Scientist: The target is a DUF4240 domain-containing protein from Chitinophaga.

Target sequence: MNATRFWEIIETAWTTDRDLFNLRETALTTNDPTLIRQLGNIVSDQIASHIRKQLLYMDERELTRFNHVMEEKLFHIDREEIHERVNGSDEGFLHRRCFIVGMGERYYDMIDDNPAAATMNVSAGDIGFIGYSVYEEKFGEEFERYCLHCIESGSNSRGW

Starting binder: SRKARNAEKQARIKELQVARMERLIAKLQKAAEKVVAKGKNGGADEEIDEVKEQGEEMVNGDQDEKAEFIEFLQELLYDLRDLLQ

The predicted pose of the binder on its target:
């Protein structure tokens, strides 16, 4: 599992439903805050479910690598300039970062490169924890979280 | 303050990373001993000695350097355990 495969899993979750894919494409093209906010619930419910279905087929090694890439992507955007745009408590900011990841690579790169483009107060907290839940379900053990990167807000020393 | 709270989190993260490196190195030691005992990689115990030296130096590495080293340790452990299957 690498970052390319990680993003392919998220992209596949969007392409599963043509209407969801098209709504996201419109939201990305316009960066309209109203459309972006509508996607918060879609990411939390439908996209999270579509990601989960793909993870259920992974072996332990591949799922561990997925979780590590998720943790790295959440860690990388744990930065003050992004927090200033999306707002939130420590827990709230984590859930807002989860939304940014769940929107896919194009949106993630847009916000990574230009935090001012972010829409305030959009959350999808379930995105960051899907892999942990699937790991426990498949292998009967808790996943060892934060082995490589801690996702708690304020953990990225280069971002604060 | 937020700055002080973040500094405390970062100090705790350093402690957790060090503990993870130590646990992974201990698991690597055990796996390498089994591999050598089965005759499947006669250099595995020497590789672990080098890893232990790297771990001692990495205690004071930055967060990203430690993360890369921990990932290396995990991949090595998977490789050794595959030899034991």
């Amino acid at each position: 599992m690498n970052a390319t495969r990680f993003w392919e899993i998220i992209e596949t979750a969007w392409t599963t439903d043509r209407d969801l894919f098209n709504l996201r494409e419109t939201a990305l093209t316009t960066n309209d805050p109203t459309l972006i906010r509508q996607l918060g619930n879609i990411v939390s419910d439908q996209i999270a479910s579509h990601i989960r279905k793909q993870l259920l087929y992974m072996d332990e090694r591949e799922l561990t690598r997925f979780n590590h890439v998720m943790e790295e992507k959440l860690f990388h955007i744990d930065r003050e300039e992004i927090h200033e745009r999306v707002n939130g408590s420590d827990e709230g900011f984590l859930h807002r970062r989860c939304f940014i990841v769940g929107m896919g690579e194009r949106y993630y790169d847009m916000i990574d490169d230009n935090p001012a483009a972010a829409t305030m107060n959009v959350s999808a907290g379930d995105i960051g924890f899907i892999g942990y839940s699937v790991y426990e379900e498949k292998f009967g053990e808790e996943f060892e979280r934060y082995c490589l990167h801690c996702i708690e807000s304020g953990s990225n020393s280069r971002g604060w | 303050s937020r700055k002080a709270r973040n500094a405390e989190k970062q100090a705790r993260i350093k402690e957790l990373q060090v503990a993870r490196m130590e646990r992974l190195i201990a698991k690597l030691q055990k796996a390498a001993e089994k591999v050598v005992a089965k005759g499947k990689n006669g250099g595995a115990d020497e590789e672990i000695d080098e890893v232990k030296e790297q771990g001692e130096e990495m205690v004071n590495g930055d967060q990203d350097e430690k993360a890369e080293f921990i990932e290396f340790l995990q991949e090595l452990l998977y490789d050794l355990r595959d030899l034991l299957q």

Colleague: All the structures and outcomes here are computed predictions about the interface, not measurements.

Scientist: What happens to affinity when Q63E is introduced into the binder?

Colleague: Predicted affinity rises, and this becomes the incumbent, the design to beat. Gln63 in helix 3 rests against target Phe75, whereas glutamate only grazes target Phe75 and Ser157. The gain may arise elsewhere, as binder Gln10 and Arg20 settle against target Ser155 and Tyr146.

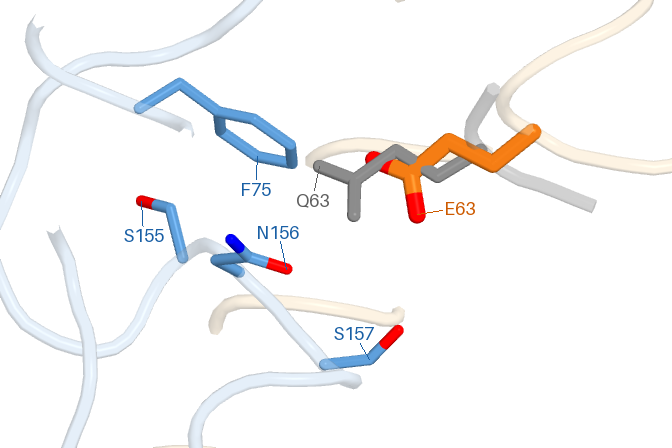
Q63E near target Phe75 and Ser157, with the old side chain gray, the new one orange and target residues blue. Each close-up shows one of several predicted models, with close polar atoms joined by dashes; the discussion ignores those that don't recur across predictions.

Scientist: Does E75K make the association less stable?

Colleague: Yes, far less stable in the prediction. Glu75 in helix 3 forms salt bridges with target Arg61 and Arg65. Lysine yields no reliable pose, plausibly because both arginines repel it.

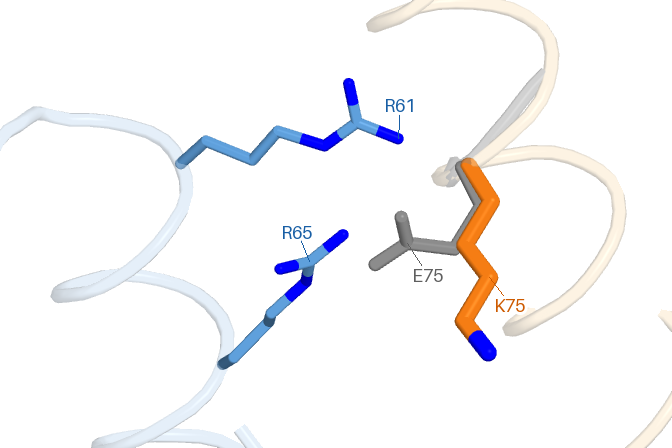
E75K laid onto the earlier pose, beside target Arg61 and Arg65.

Scientist: Would ordering K9R give me a better binder?

Colleague: No, a much worse one is predicted. Lys9 in helix 1 pairs with target Asp90 and hydrogen-bonds to the target's Ser153 backbone. Arginine keeps the charge, yet the binder cannot be placed with confidence, so contacts offer no explanation.

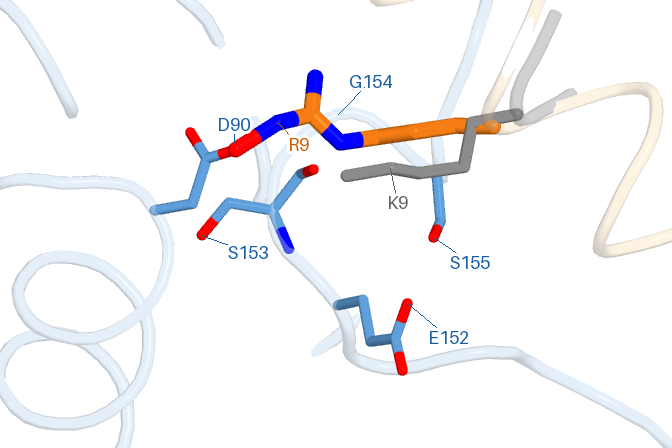
K9R near target Asp90 and Ser153.

Scientist: Which direction does affinity move with D79E?

Colleague: Predicted affinity stays put, as does the incumbent. Asp79 in helix 3 forms a salt bridge with target Arg61 that the longer glutamate loses, so that pairing seems dispensable.

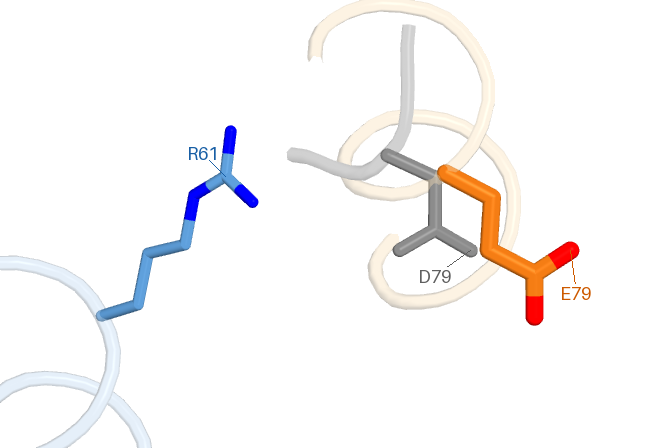
D79E beside target Arg61.

Scientist: Is binding better after R20S, or not?

Colleague: Better, as modelled, and the change is kept. Arg20 in helix 1 pairs with target Glu144 and touches target residues 145 to 147. Serine retains only a hydrogen bond to the target's Arg145 backbone, but binder Gln10 and Gln17 gain bonds to the target backbone. A smaller residue may let the helix seat better.

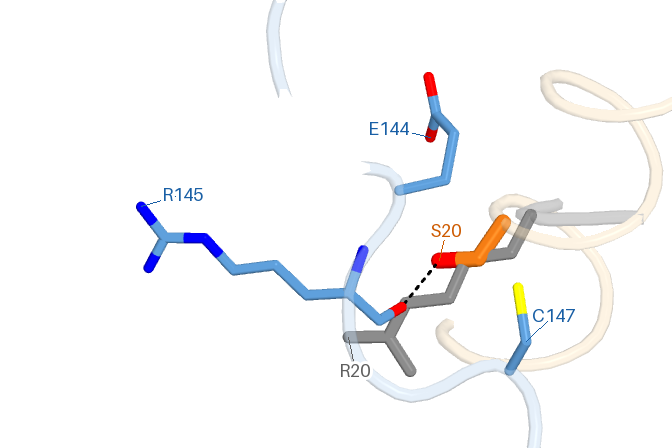
R20S, with the old binder laid onto the new pose, near target Glu144, Arg145 and Cys147.

Scientist: What happens to affinity with D45L+Q74L+R81E?

Colleague: Computed affinity holds steady, so the incumbent stays. Position 45 in helix 2 makes no lasting contact either way. In helix 3, residue 74 moves from target Thr64 and His68 to Tyr146, and residue 81 trades salt bridges with target Glu60 and Glu141 for one with Arg61. The pose shifts, and gains and losses may cancel.

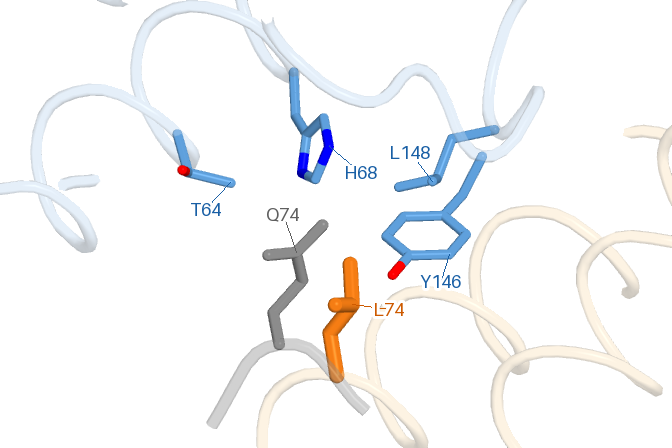
Q74L near target Thr64, His68 and Tyr146.

Scientist: Does E71A destabilize the association?

Colleague: Yes, it is predicted to be less stable. Neither residue at this helix 3 position holds a target contact, so the cause is unclear, though binder Gln17 and Ser20 lose hydrogen bonds to the target backbone.

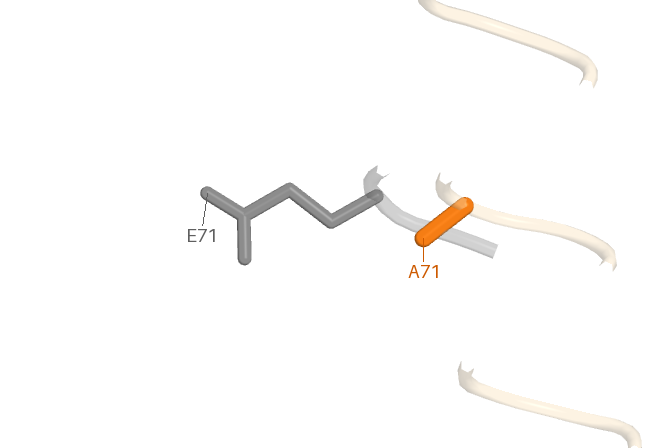
E71A, with no target residue close enough to draw.

Scientist: Would L16K get me a better binder?

Colleague: No, an equivalent one by prediction, so it isn't adopted in this round. Leu16 in helix 1 just brushes target Glu152, while lysine forms a salt bridge with it and lies against target Tyr146. Binder Gln17 and Ser20 lose bonds to the target backbone, perhaps offsetting that.

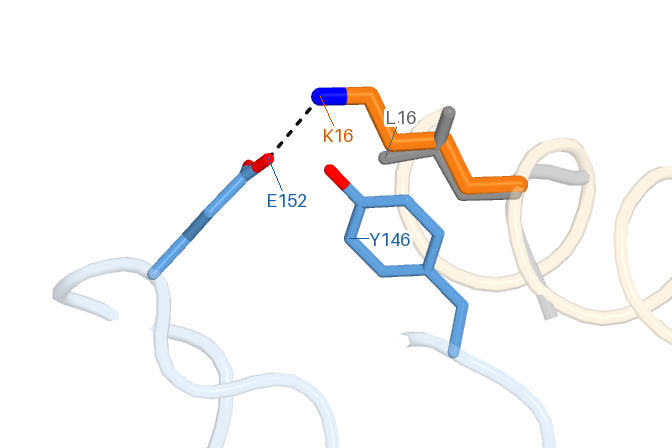
L16K near target Tyr146 and Glu152.

Scientist: Which way does affinity go with Q74L alone?

Colleague: Upward in the prediction, giving a new incumbent. Gln74 touches target Thr64 and His68, and leucine keeps only Thr64. A nonpolar side chain may suit the threonine's methyl group and cost less to remove from water.

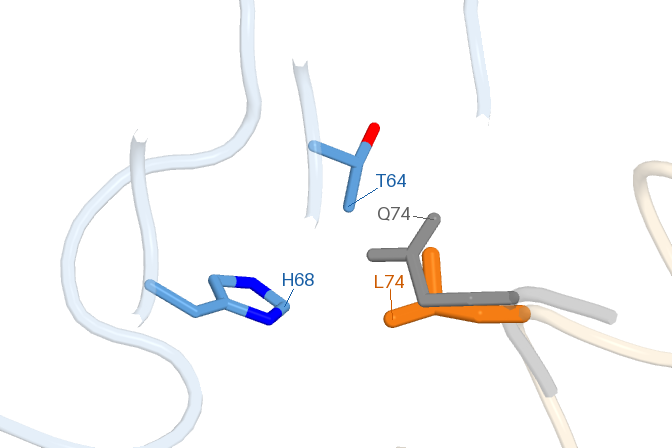
Q74L beside target Thr64 and His68.

Scientist: Is binding better with K9R on this incumbent?

Colleague: Not better; predicted binding is unchanged, and Lys9 stays. Arginine preserves the salt bridge to target Asp90 and adds contact with target Gly154. Its earlier failure apparently depends on the surrounding sequence or reflects uncertainty in the pose.

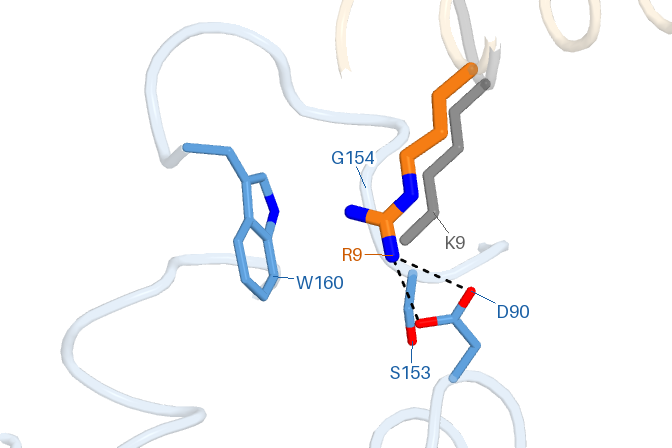
K9R near target Asp90 and Gly154.

Scientist: What does L16K+E71A+R81E do to affinity?

Colleague: Modelled affinity rises, and all three changes join the incumbent. The pose shifts: residue 16 leaves target Glu152 for Cys147, Ala71 now skims target Leu148, and residue 81 switches from target Glu60 and Glu141 to Arg61. Glutamate suits that positive partner, but no single change can take the credit. On an earlier incumbent, L16K alone is neutral and E71A alone is harmful.

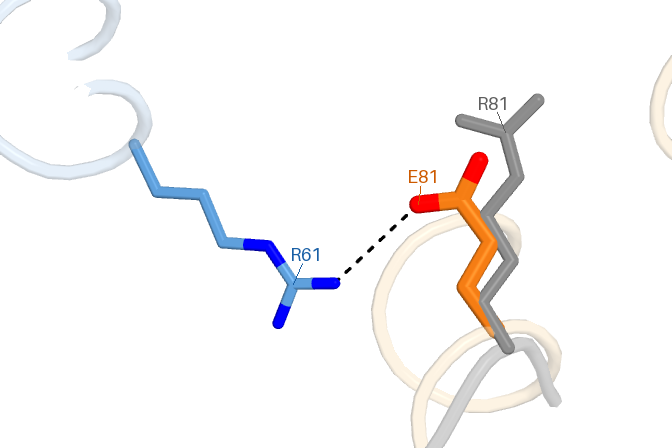
R81E, with the old binder laid onto the new pose, beside target Arg61.

Scientist: Is the association less stable with D62Q+A67L+D82Q?

Colleague: Yes, predicted stability drops sharply. In the incumbent, loop residue Asp62 pairs with target Arg158, while in helix 3 Asp82 pairs with target Arg61 and Ala67 nestles against target Leu148 and His149. The variant has no trustworthy pose, and lost charge, added bulk or both could be responsible.

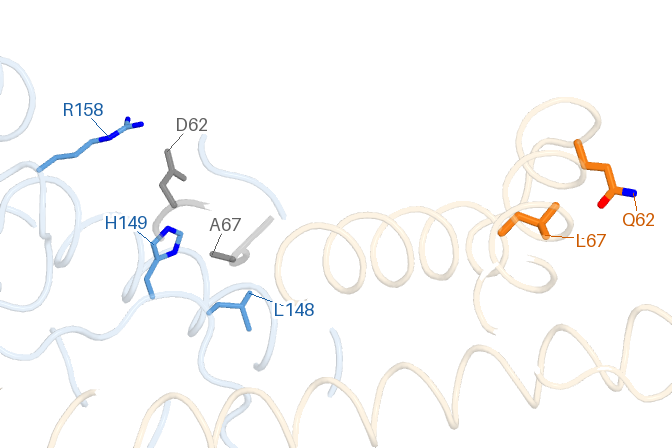
A67L and D62Q laid onto the earlier pose, near target Leu148, His149 and Arg158.

Scientist: Would ordering R2W+L24V+Y78D improve on what I have?

Colleague: No, the expected binding is far worse. In helix 1, Trp2 keeps arginine's contact with target Trp160 and adds His83 and Asp90, but Val24 loses leucine's contact with target Tyr146. In helix 3, Asp78 forms salt bridges with target Arg61 and Arg65, where tyrosine lay against them. Lost packing may outweigh these additions.

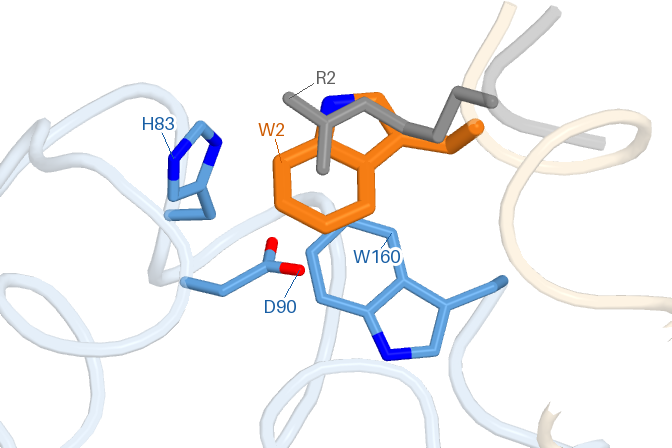
R2W near target His83, Asp90 and Trp160.

Scientist: Where does affinity move with R2T+I13Q+Y78E?

Colleague: Steeply downward, as computed. Thr2 loses target Trp160. Ile13 in helix 1 sits against target Cys150 and Ser155, whereas polar glutamine meets Cys150 and Phe75. Glu78 pairs with target Arg65, while binder Glu75 loses that partner. This round cannot separate the effects.

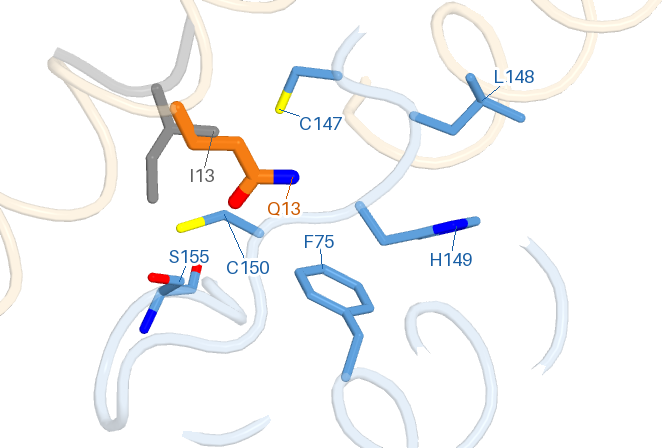
I13Q near target Phe75, Cys150 and Ser155.

Scientist: Is binding better after Y78E alone, or not?

Colleague: It's predicted to be much worse. Glutamate makes salt bridges with target Arg61 and Arg65, yet binder Lys16 and Gln17 lose hold of target Cys147. Tyrosine's broad ring against those arginines probably supports the pose in a way charge cannot replace.

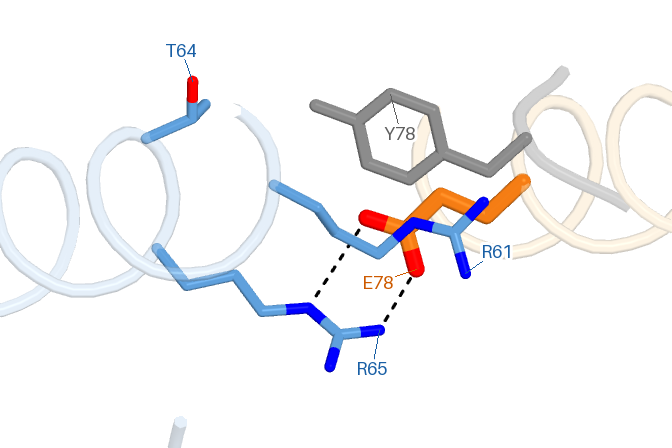
Y78E near target Arg61, Thr64 and Arg65.

Scientist: Does E63D+E75V+D82N make the association less stable?

Colleague: Yes, by a large predicted margin. Asp63 exchanges glutamate's contacts with target Phe75 and Ser157 for a salt bridge to Arg158. Val75 and Asn82 lose the bridges to target Arg65 and Arg61. Removing acids from that positive patch is a likely cause, though not an isolated one.

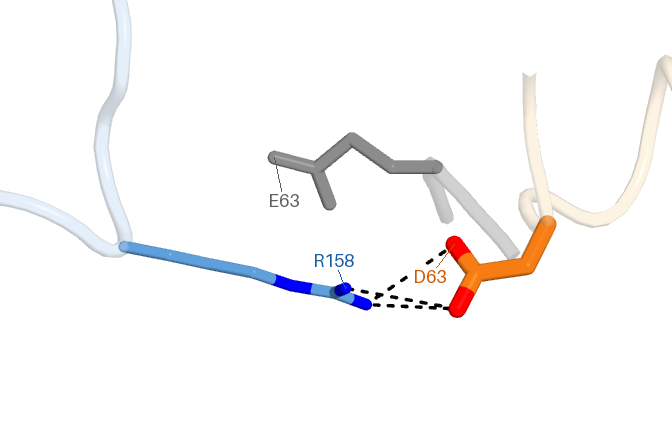
E63D, with the old binder laid onto the new pose, beside target Arg158.

Scientist: Would Y78W give me a better binder?

Colleague: No, a comparable one is predicted, so Tyr78 stays. Tryptophan also lies against target Arg61 and Arg65, and reaches Thr64. Since both acids fare badly here, aspartate admittedly alongside other changes, the aromatic ring seems to be what matters.

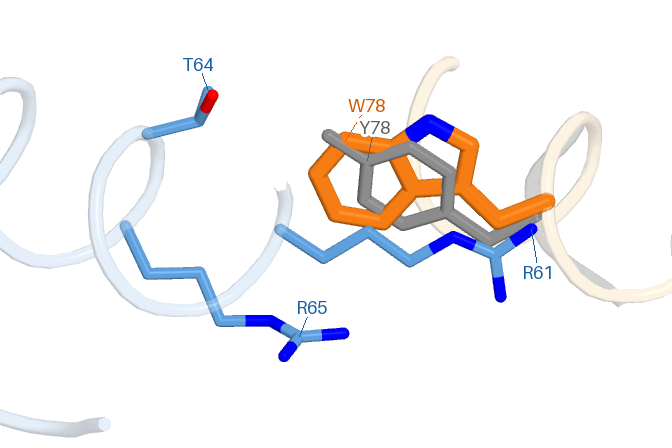
Y78W near target Arg61, Thr64 and Arg65.

Scientist: Which direction does affinity take with A67L alone?

Colleague: Far downward in the prediction. Leucine touches target Leu148 and His149 just as alanine does, but helix 1's contacts around target Tyr146 and Cys147 rearrange. The extra bulk probably disturbs a close fit.

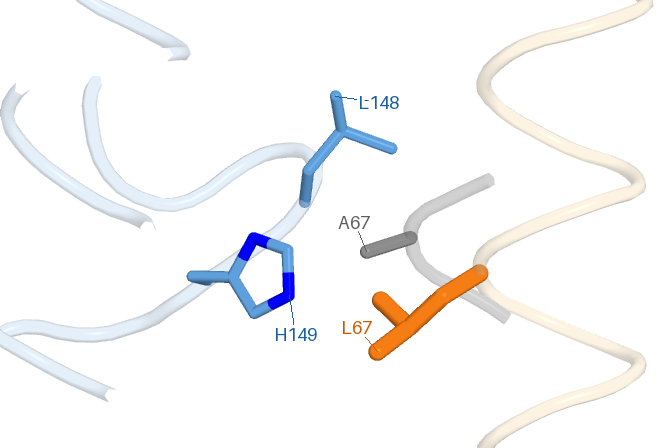
A67L beside target Leu148 and His149.

Scientist: Which design is best overall?

Colleague: The one carrying L16K+R20S+Q63E+E71A+Q74L+R81E. It is predicted to bind far better than the start, with a confidently modelled interface.

Final binder: SRKARNAEKQARIKEKQVASMERLIAKLQKAAEKVVAKGKNGGADEEIDEVKEQGEEMVNGDEDEKAEFIAFLLELLYDLEDLLQ

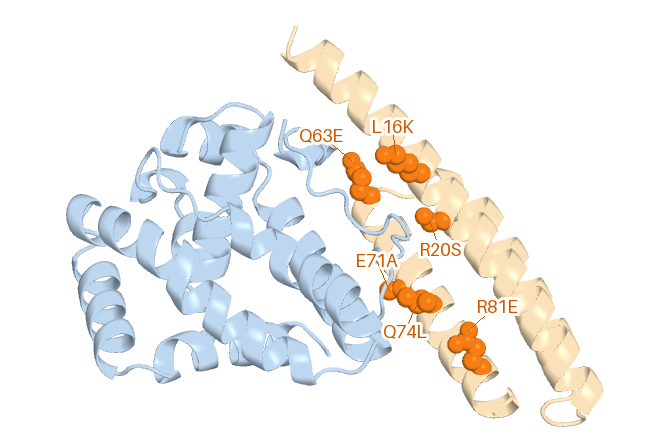
The final complex, with the target pale blue, the binder pale orange and side chains that differ from the start as orange spheres.

Scientist: So what does this target want from a binder?

Colleague: The predictions favor helix 1 lying along the target's 144–156 loop. Binder Ile13 and Leu24 supply nonpolar contact, while Gln10, Gln17 and a small Ser20 hydrogen-bond to the loop's backbone. Positive residues flank them: binder Arg5 and Lys9 meet target Asp90, binder Arg12 meets target Glu152, and binder Arg23 and Lys27 meet target Glu144.

In and just before helix 3, they favor acids: binder Asp62 for target Arg158, binder Glu63 for target Ser157, and binder Glu75, Glu81 and Asp82 for the target's Arg61 and Arg65 patch. They also favor a small residue at binder position 67, leucine at 74 and an aromatic ring at 78. Avoid bulk at 67, positive charge at 75, removing several acids together, and trading the ring at 78 for an acid, even one that makes new salt bridges.